The surface covered by this nanobody combined a strand face, bearing exposed hydrophobic side chains and backbone groups, with neighboring loops. It belonged to the guanine nucleotide exchange domain of an archaeal translation elongation factor, EF1B. All structures and binding effects described here were computed, and none was measured.

Target sequence: MGKAALIYAVRPDGPDVDMDKLEECIRGVPYFETLEKKPFIYGMEQIIATFILDDKDPKSDPDSVEKQLSETEGVSSIEQLALTLI

Starting nanobody: QVQLVESGGGLVQAGGSLRLSCAASGSISNNYDAGWYRQAPGKERELVAAIYVNRATQYADSVKGRFTISRDNAKNTVYLQMNSLKPEDTAVYYCNFVVLANASSGERDQEYWGKGTPVTVSS

Backbone model:
């Protein structure tokens, strides 16, 4: 009965990061649902990524998604925008 | 509380050089992106140069080859070396830091602006 939407903003190290490869890496993170690119700063883009978690799956937790996103090559920071029951 | 202190502006003749500095007071991480904007009277503020966490740089077309942005992470200071100055470079120059959120903390990015340092290039 418990599904949640987990939303992160994922920021690149600089404008020379290959954003297509970054998107591919993010799509490969477990529980991935969708992403979109949005403006960030100085003309860079950030990726807003949505994950759907299920409380019946013991591996389905925000910390594991956060860790994988933060460890992705070319990522300078991530920001959790939401964790919302759906 | 972080404050940005700009210095190095002033009056210079065309063809001259100035070096702007922007130092962050207080404790910040080195995980920031930084840039210089300028605004001339009657004009919109424009990005002049940016330098990123990974040290990549970006310049407005109007300043490429004449201006160089750099950073000193030990001092949390960003510099703009302005060479071959032209009267059209006359503006108030503003530095900007965006200190990026810690990945594991739920912190938000923190944006800081300097108060501006005027640069006048006489013909």
């Amino acid at each position: 009965m418990g599904k949640a939407a987990l939303i992160y903003a994922v920021r690149p190290d600089g404008p020379d990061v290959d954003m297509d490869k970054l998107e591919e890496c993010i799509r490969g993170v477990p529980y991935f649902e969708t992403l979109e690119k949005k403006p960030f700063i100085y003309g860079m883009e950030q990726i807003i990524a949505t994950f759907i978690l299920d409380d019946k799956d013991p591996k389905s937790d925000p910390d594991s998604v956060e860790k994988q996103l933060s460890e992705t090559e070319g990522v300078s920071s991530i920001e959790q925008l939401a964790l919302t029951l759906i | 509380q972080v404050q940005l202190v700009e210095s190095g502006g002033g009056l210079v003749q065309a063809g001259g050089s100035l070096r702007l500095s922007c130092a962050a007071s207080g404790s910040i991480s080195n995980n920031y992106d930084a840039g210089w904007y300028r605004q001339a009277p009657g004009k919109e503020r424009e990005l002049v140069a940016a330098i990123y966490v990974n040290r990549a740089t970006q310049y407005a077309d109007s300043v490429k080859g004449r201006f160089t942005i750099s950073r000193d992470n030990a001092k949390n200071t960003v510099y703009l070396q302005m060479n071959s100055l032209k009267p059209e470079d006359t503006a108030v120059y503003y530095c900007n830091f965006v200190v990026l959120a810690n990945a594991s903390s739920g912190e938000r990015d923190q944006e800081y602006w300097g108060k501006g340092t005027p640069v006048t290039v006489s013909s």

Numbering ran sequentially along each chain, without an antibody scheme. Every replacement was made in the binder and judged against the best design so far, the parent sequence.

## Candidate 1: L100I

L100, in CDR3, rested against the target's F40. The predicted effect of L100I on binding was strongly unfavorable. No reliable pose emerged, so the cause was uncertain, although branching next to the backbone may have suited this loop poorly.

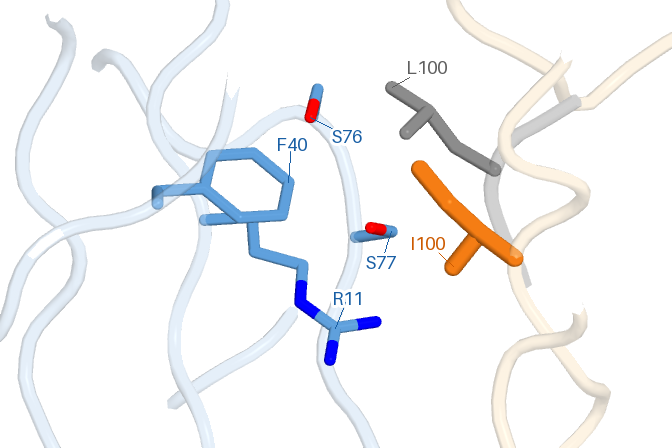
L100I near target F40, S76 and S77, with the old side chain gray, the new one orange and target residues blue. These views use one predicted model apiece and draw its polar contacts as dashes; the description keeps to bonds found in a majority of the models.

## Candidate 2: Y52N+N96I

Y52, in CDR2, touched the target's G14, P15, Y42 and M44, while N96, in CDR3, hydrogen-bonded to Y42. Modelled binding showed a large loss relative to the parent sequence. The complex could not be placed with confidence, and neither replacement could be blamed alone.

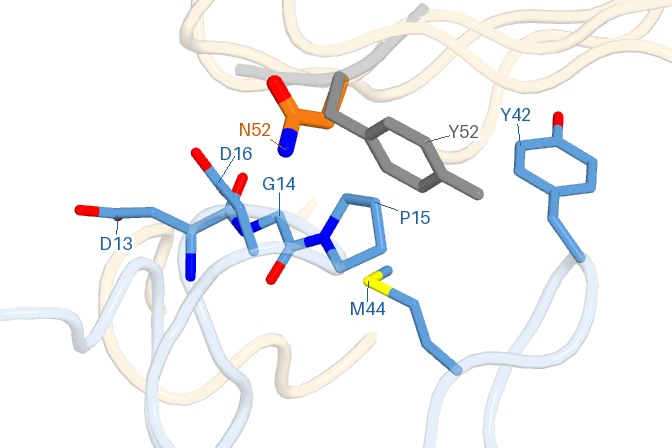
Y52N, laid onto the parent's pose, near target P15, Y42 and M44.

## Candidate 3: N96I+L100F

These CDR3 replacements altered the residues contacting target Y42 and F40, respectively. Together they greatly weakened predicted affinity, again without a trustworthy pose. Isoleucine could not reproduce the hydrogen bonding of an amide side chain, a possible liability shared with the previous candidate.

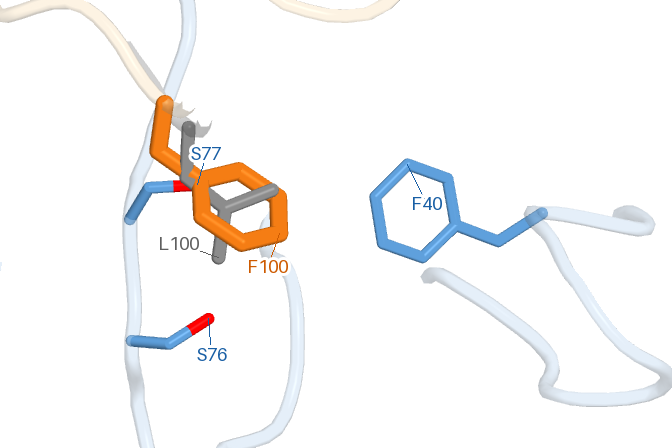
L100F, laid onto the parent's pose, near target F40, S76 and S77.

## Candidate 4: N96Q+A103G

N96 bonded to target Y42, and A103, further along CDR3, lay against target S70 and I78. The affinity computed for this pair exceeded that of the parent sequence, and both replacements were carried forward. Q96 kept a hydrogen bond to Y42, while G103 formed a backbone-to-backbone bond with I78. Binder Y52 and Q58 also bonded to the backbone of target G43. Glycine may have let the loop approach the strand more closely, but its contribution was not isolated.

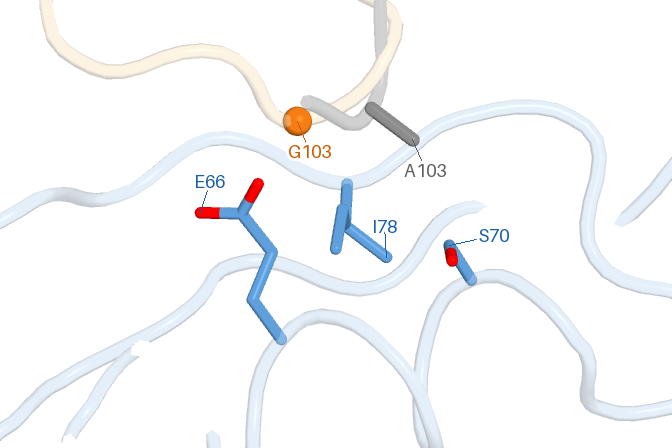
A103G beside target E66, S70 and I78.

## Candidate 5: Y52F

Y52 now combined its ring contacts with that bond to target G43. Following Y52F, the complex showed improved predicted binding, and this became the parent sequence. F52 retained the ring contacts, while new backbone bonds joined binder V53 to target D13 and binder A101 to target S77. The hydroxyl appeared dispensable, and removing it perhaps let the loops settle differently.

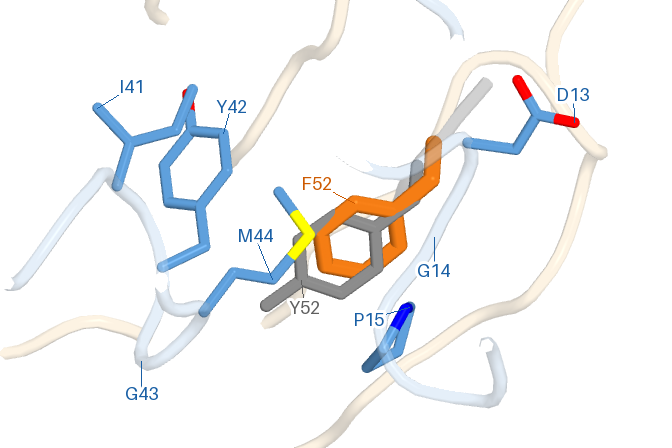
Y52F among target G14, P15, Y42, G43 and M44.

## Candidate 6: F52Y+S105T

F52 lay against target G14, P15, Y42 and M44, and S105, in CDR3, hydrogen-bonded to target Q80. The computed effect was strongly unfavorable. Y52 made the same ring contacts, but T105 had no stable partner, and binder V53 lost its backbone bond to target D13. Either replacement could have contributed.

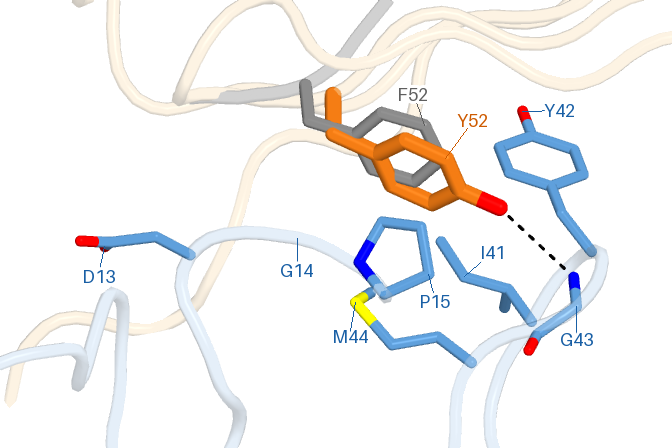
F52Y among target G14, P15, Y42, G43 and M44.

## Candidate 7: A56R

A56, in CDR2, touched the target's P15. Predicted binding fell far below that of the parent sequence. R56 formed a salt bridge with target D16, yet the P15 contact and the bond from binder V53 to target D13 disappeared. An exposed charge pair probably could not repay the disturbance to a closely fitted loop.

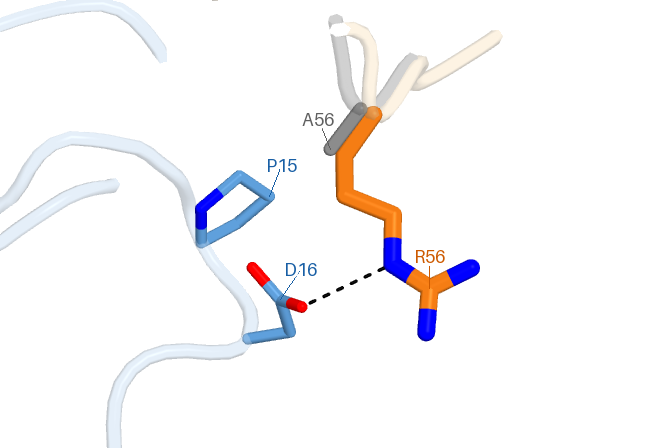
A56R beside target P15 and D16.

## Candidate 8: N31D+V53T

N31, in CDR1, bonded to the backbone of target S76. V53, in CDR2, touched S76 and made its backbone bond with target D13. The pair sharply weakened modelled affinity. With no dependable pose, the effects of the added charge and the added hydroxyl could not be separated.

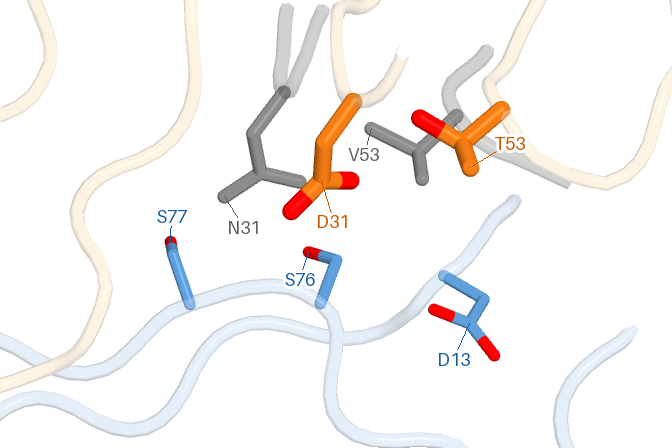
V53T and N31D near target D13, S76 and S77.

## Candidate 9: S105T

Here S105, the partner of target Q80, was replaced alone. The expected affinity trailed that of the parent sequence by a wide margin. T105 bonded to target E66 instead, and backbone bonds to target D13, S77 and I78 were lost. The extra methyl group apparently displaced CDR3, which could also have accounted for the loss with F52Y+S105T.

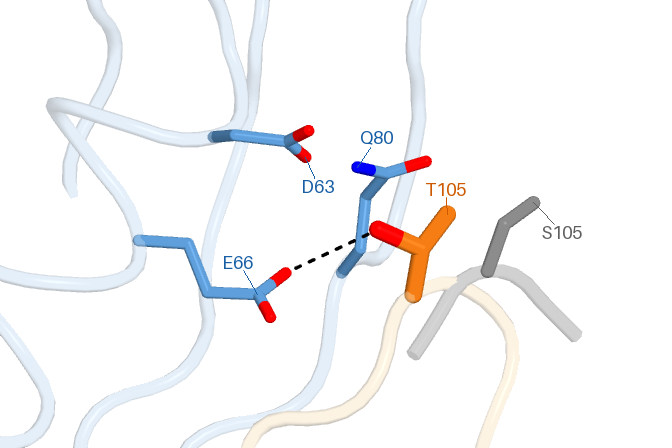
S105T near target D63, E66 and Q80.

## Candidate 10: Q96T+R108Y

In CDR3, Q96 bonded to target Y42, while R108 formed a salt bridge with target E79 and bonded to the backbone of Q80. Following these replacements, predicted binding was severely impaired. T96 still reached Y42, but Y108 lay against target F40 and I41 in a shifted pose, and CDR1 lost contacts. Removing the arginine anchor was a plausible, unproven cause.

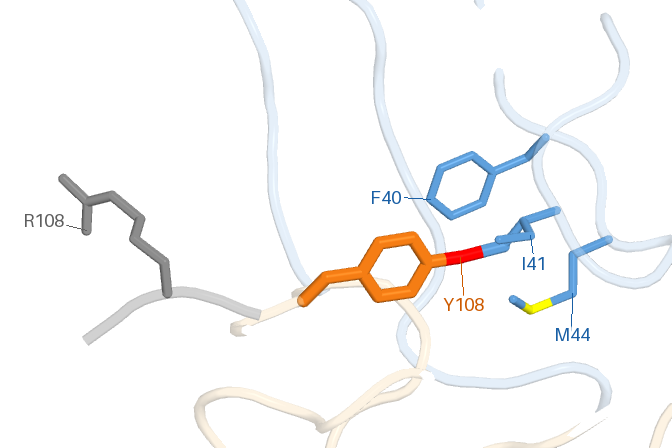
R108Y near target F40, I41 and M44, with the old binder laid onto the new pose.

## Candidate 11: N31Q

N31Q lengthened the side chain that bonded to the backbone of target S76. Its computed effect was strongly unfavorable. Q31 found no lasting contact, and backbone bonds to target D13 and S77 vanished, suggesting that the longer amide disturbed the neighboring loops.

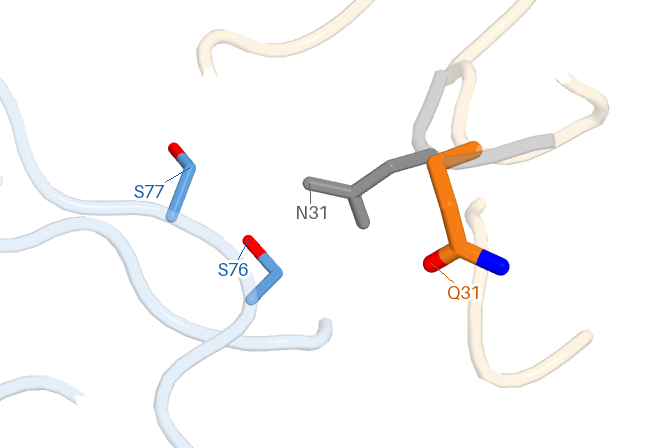
N31Q beside target S76 and S77.

## Candidate 12: D33N

D33, in CDR1, rested against target I41 and Y42. Modelled binding was about level with that of the parent sequence, which was retained. N33 touched only Y42, and binder A101 lost its bond to target S77. The negative charge seemed to matter little here.

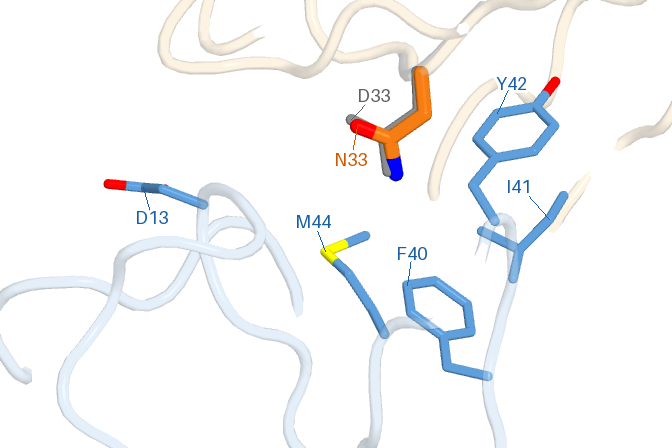
D33N near target I41, Y42 and M44.

## Candidate 13: D33P

D33P placed a nonpolar ring at the same position, facing target I41 and Y42. It improved predicted affinity and was carried forward. P33 kept these contacts, and binder L100 regained a contact with target F40 that had lapsed with Y52F. Since neutral asparagine had brought no gain, proline probably helped through hydrophobic fit or backbone rigidity.

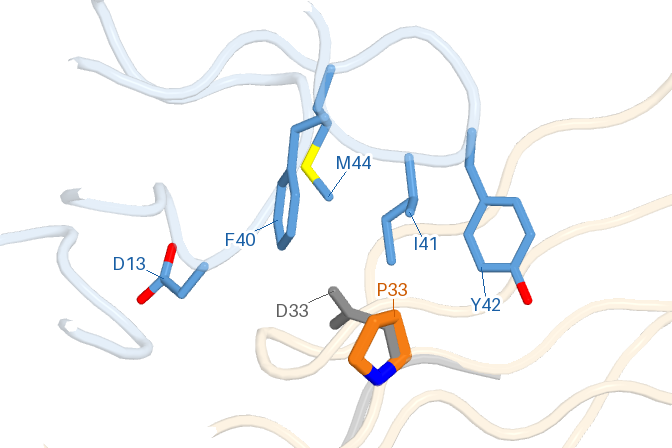
D33P near target F40, I41 and Y42.

## Candidate 14: F52A

F52A removed the ring lying against target G14, P15, Y42 and M44. The computed affinity roughly equaled that of the parent sequence, which stayed in place. A52 merely grazed target D13, G14 and P15, while binder Q58 gained a bond to the backbone of target Y42. That bond may have compensated, but the ring appeared less necessary than its contacts implied.

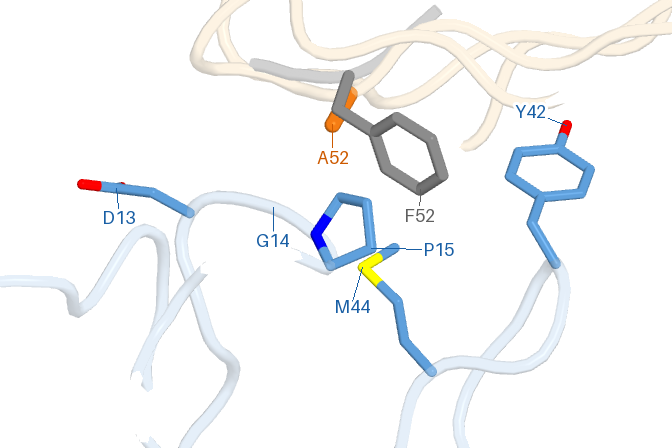
F52A near target G14, P15, Y42 and M44.

## Candidate 15: N31D

N31D gave the partner of target S76 a charge without lengthening it. Predicted binding was essentially unchanged, and the replacement was not kept. D31 only brushed S76, so size seemed more important here than the hydrogen bond. This also cast suspicion on V53T in the earlier pair, although the parent sequence had since changed.

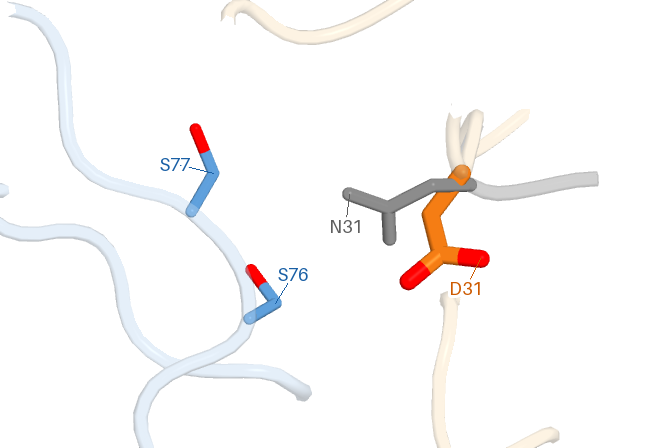
N31D beside target S76 and S77.

## Candidate 16: F52L

F52L put a branched aliphatic group in place of the ring spanning target G14, P15, Y42 and M44. The modelled effect was unfavorable. L52 touched only M44, and binder V53 lost its hold on target D13 and S76. Because alanine was tolerated, the likely problem was leucine's shape disturbing its neighbor.

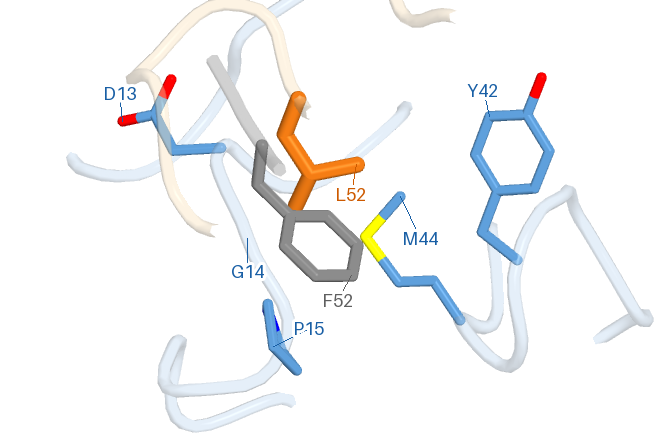
F52L near target D13, P15, Y42 and M44.

## Candidate 17: Q58D+A101E

Q58, in CDR2, touched target P15, while A101, in CDR3, touched target E79 and made a backbone bond to S77. Predicted binding showed a loss relative to the parent sequence. D58 had no stable contact, E101 only skimmed target S77 and I78, and binder R108 lost its bond to target Q80. Added negative charge may have suited this acidic surface poorly, though neither replacement was tested alone.

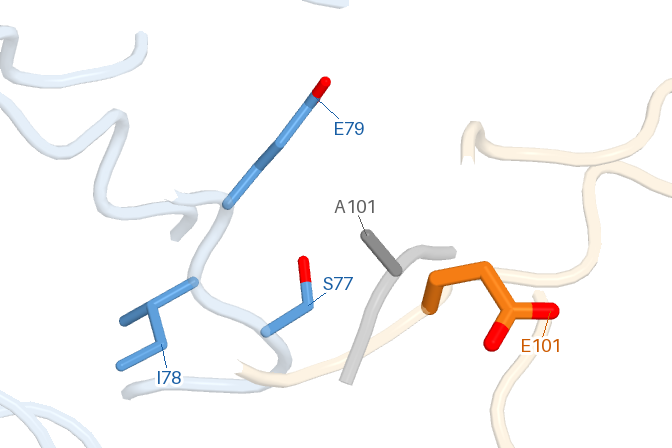
A101E beside target S77, I78 and E79.

## Candidate 18: N102R

N102, in CDR3, made only glancing contact with target I78. N102R left expected affinity about as it was and was not adopted. R102 approached target E66 and I78 only loosely, consistent with a peripheral position.

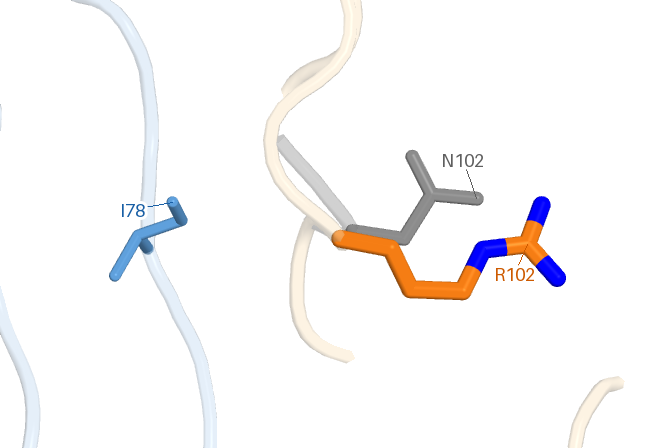
N102R beside target I78.

## What the predictions favored

The best design carried D33P+Y52F+N96Q+A103G. Its interface was modelled with confidence, and its predicted binding far surpassed that of the starting nanobody.

Final sequence: QVQLVESGGGLVQAGGSLRLSCAASGSISNNYPAGWYRQAPGKERELVAAIFVNRATQYADSVKGRFTISRDNAKNTVYLQMNSLKPEDTAVYYCQFVVLANGSSGERDQEYWGKGTPVTVSS

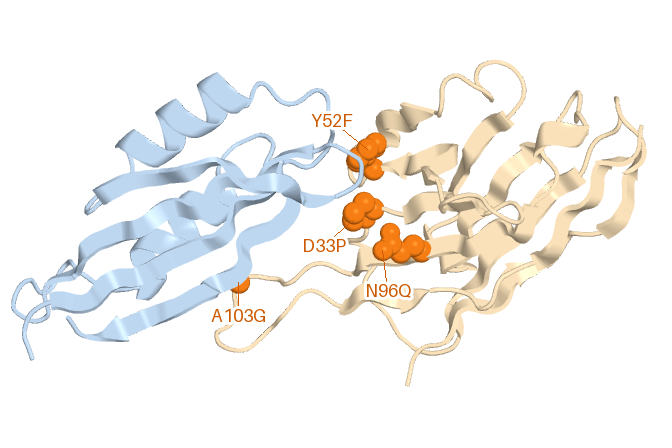
The final complex, with the target pale blue, the binder pale orange and side chains differing from the start as orange spheres.

The predictions favored enclosing target Y42 with binder P33, Y37, L47, A50 and F52, supported by hydrogen bonds from G35 and Q96. Binder V98 and L100 covered the adjacent target I41 and F40. Position 33 did best with proline, and position 52 with phenylalanine or alanine.

On either side, the favored designs made backbone bonds from binder V53 to target D13, and from binder A101 and G103 to target S77 and I78. Compact side chains suited the nearby binder positions: asparagine or aspartate at 31, alanine at 56 and serine at 105. Binder R108 and D109 paired with target E79 and R11, although their separate contributions were untested.

The predictions argued against added bulk at 31, 56 and 105, leucine at 52 and isoleucine at 100. Less certainly, they disfavored threonine at 53, isoleucine at 96, loss of R108, and acidic residues at 58 and 101. A new salt bridge or hydrogen bond brought no predicted benefit when it came at the cost of the backbone bond to target D13.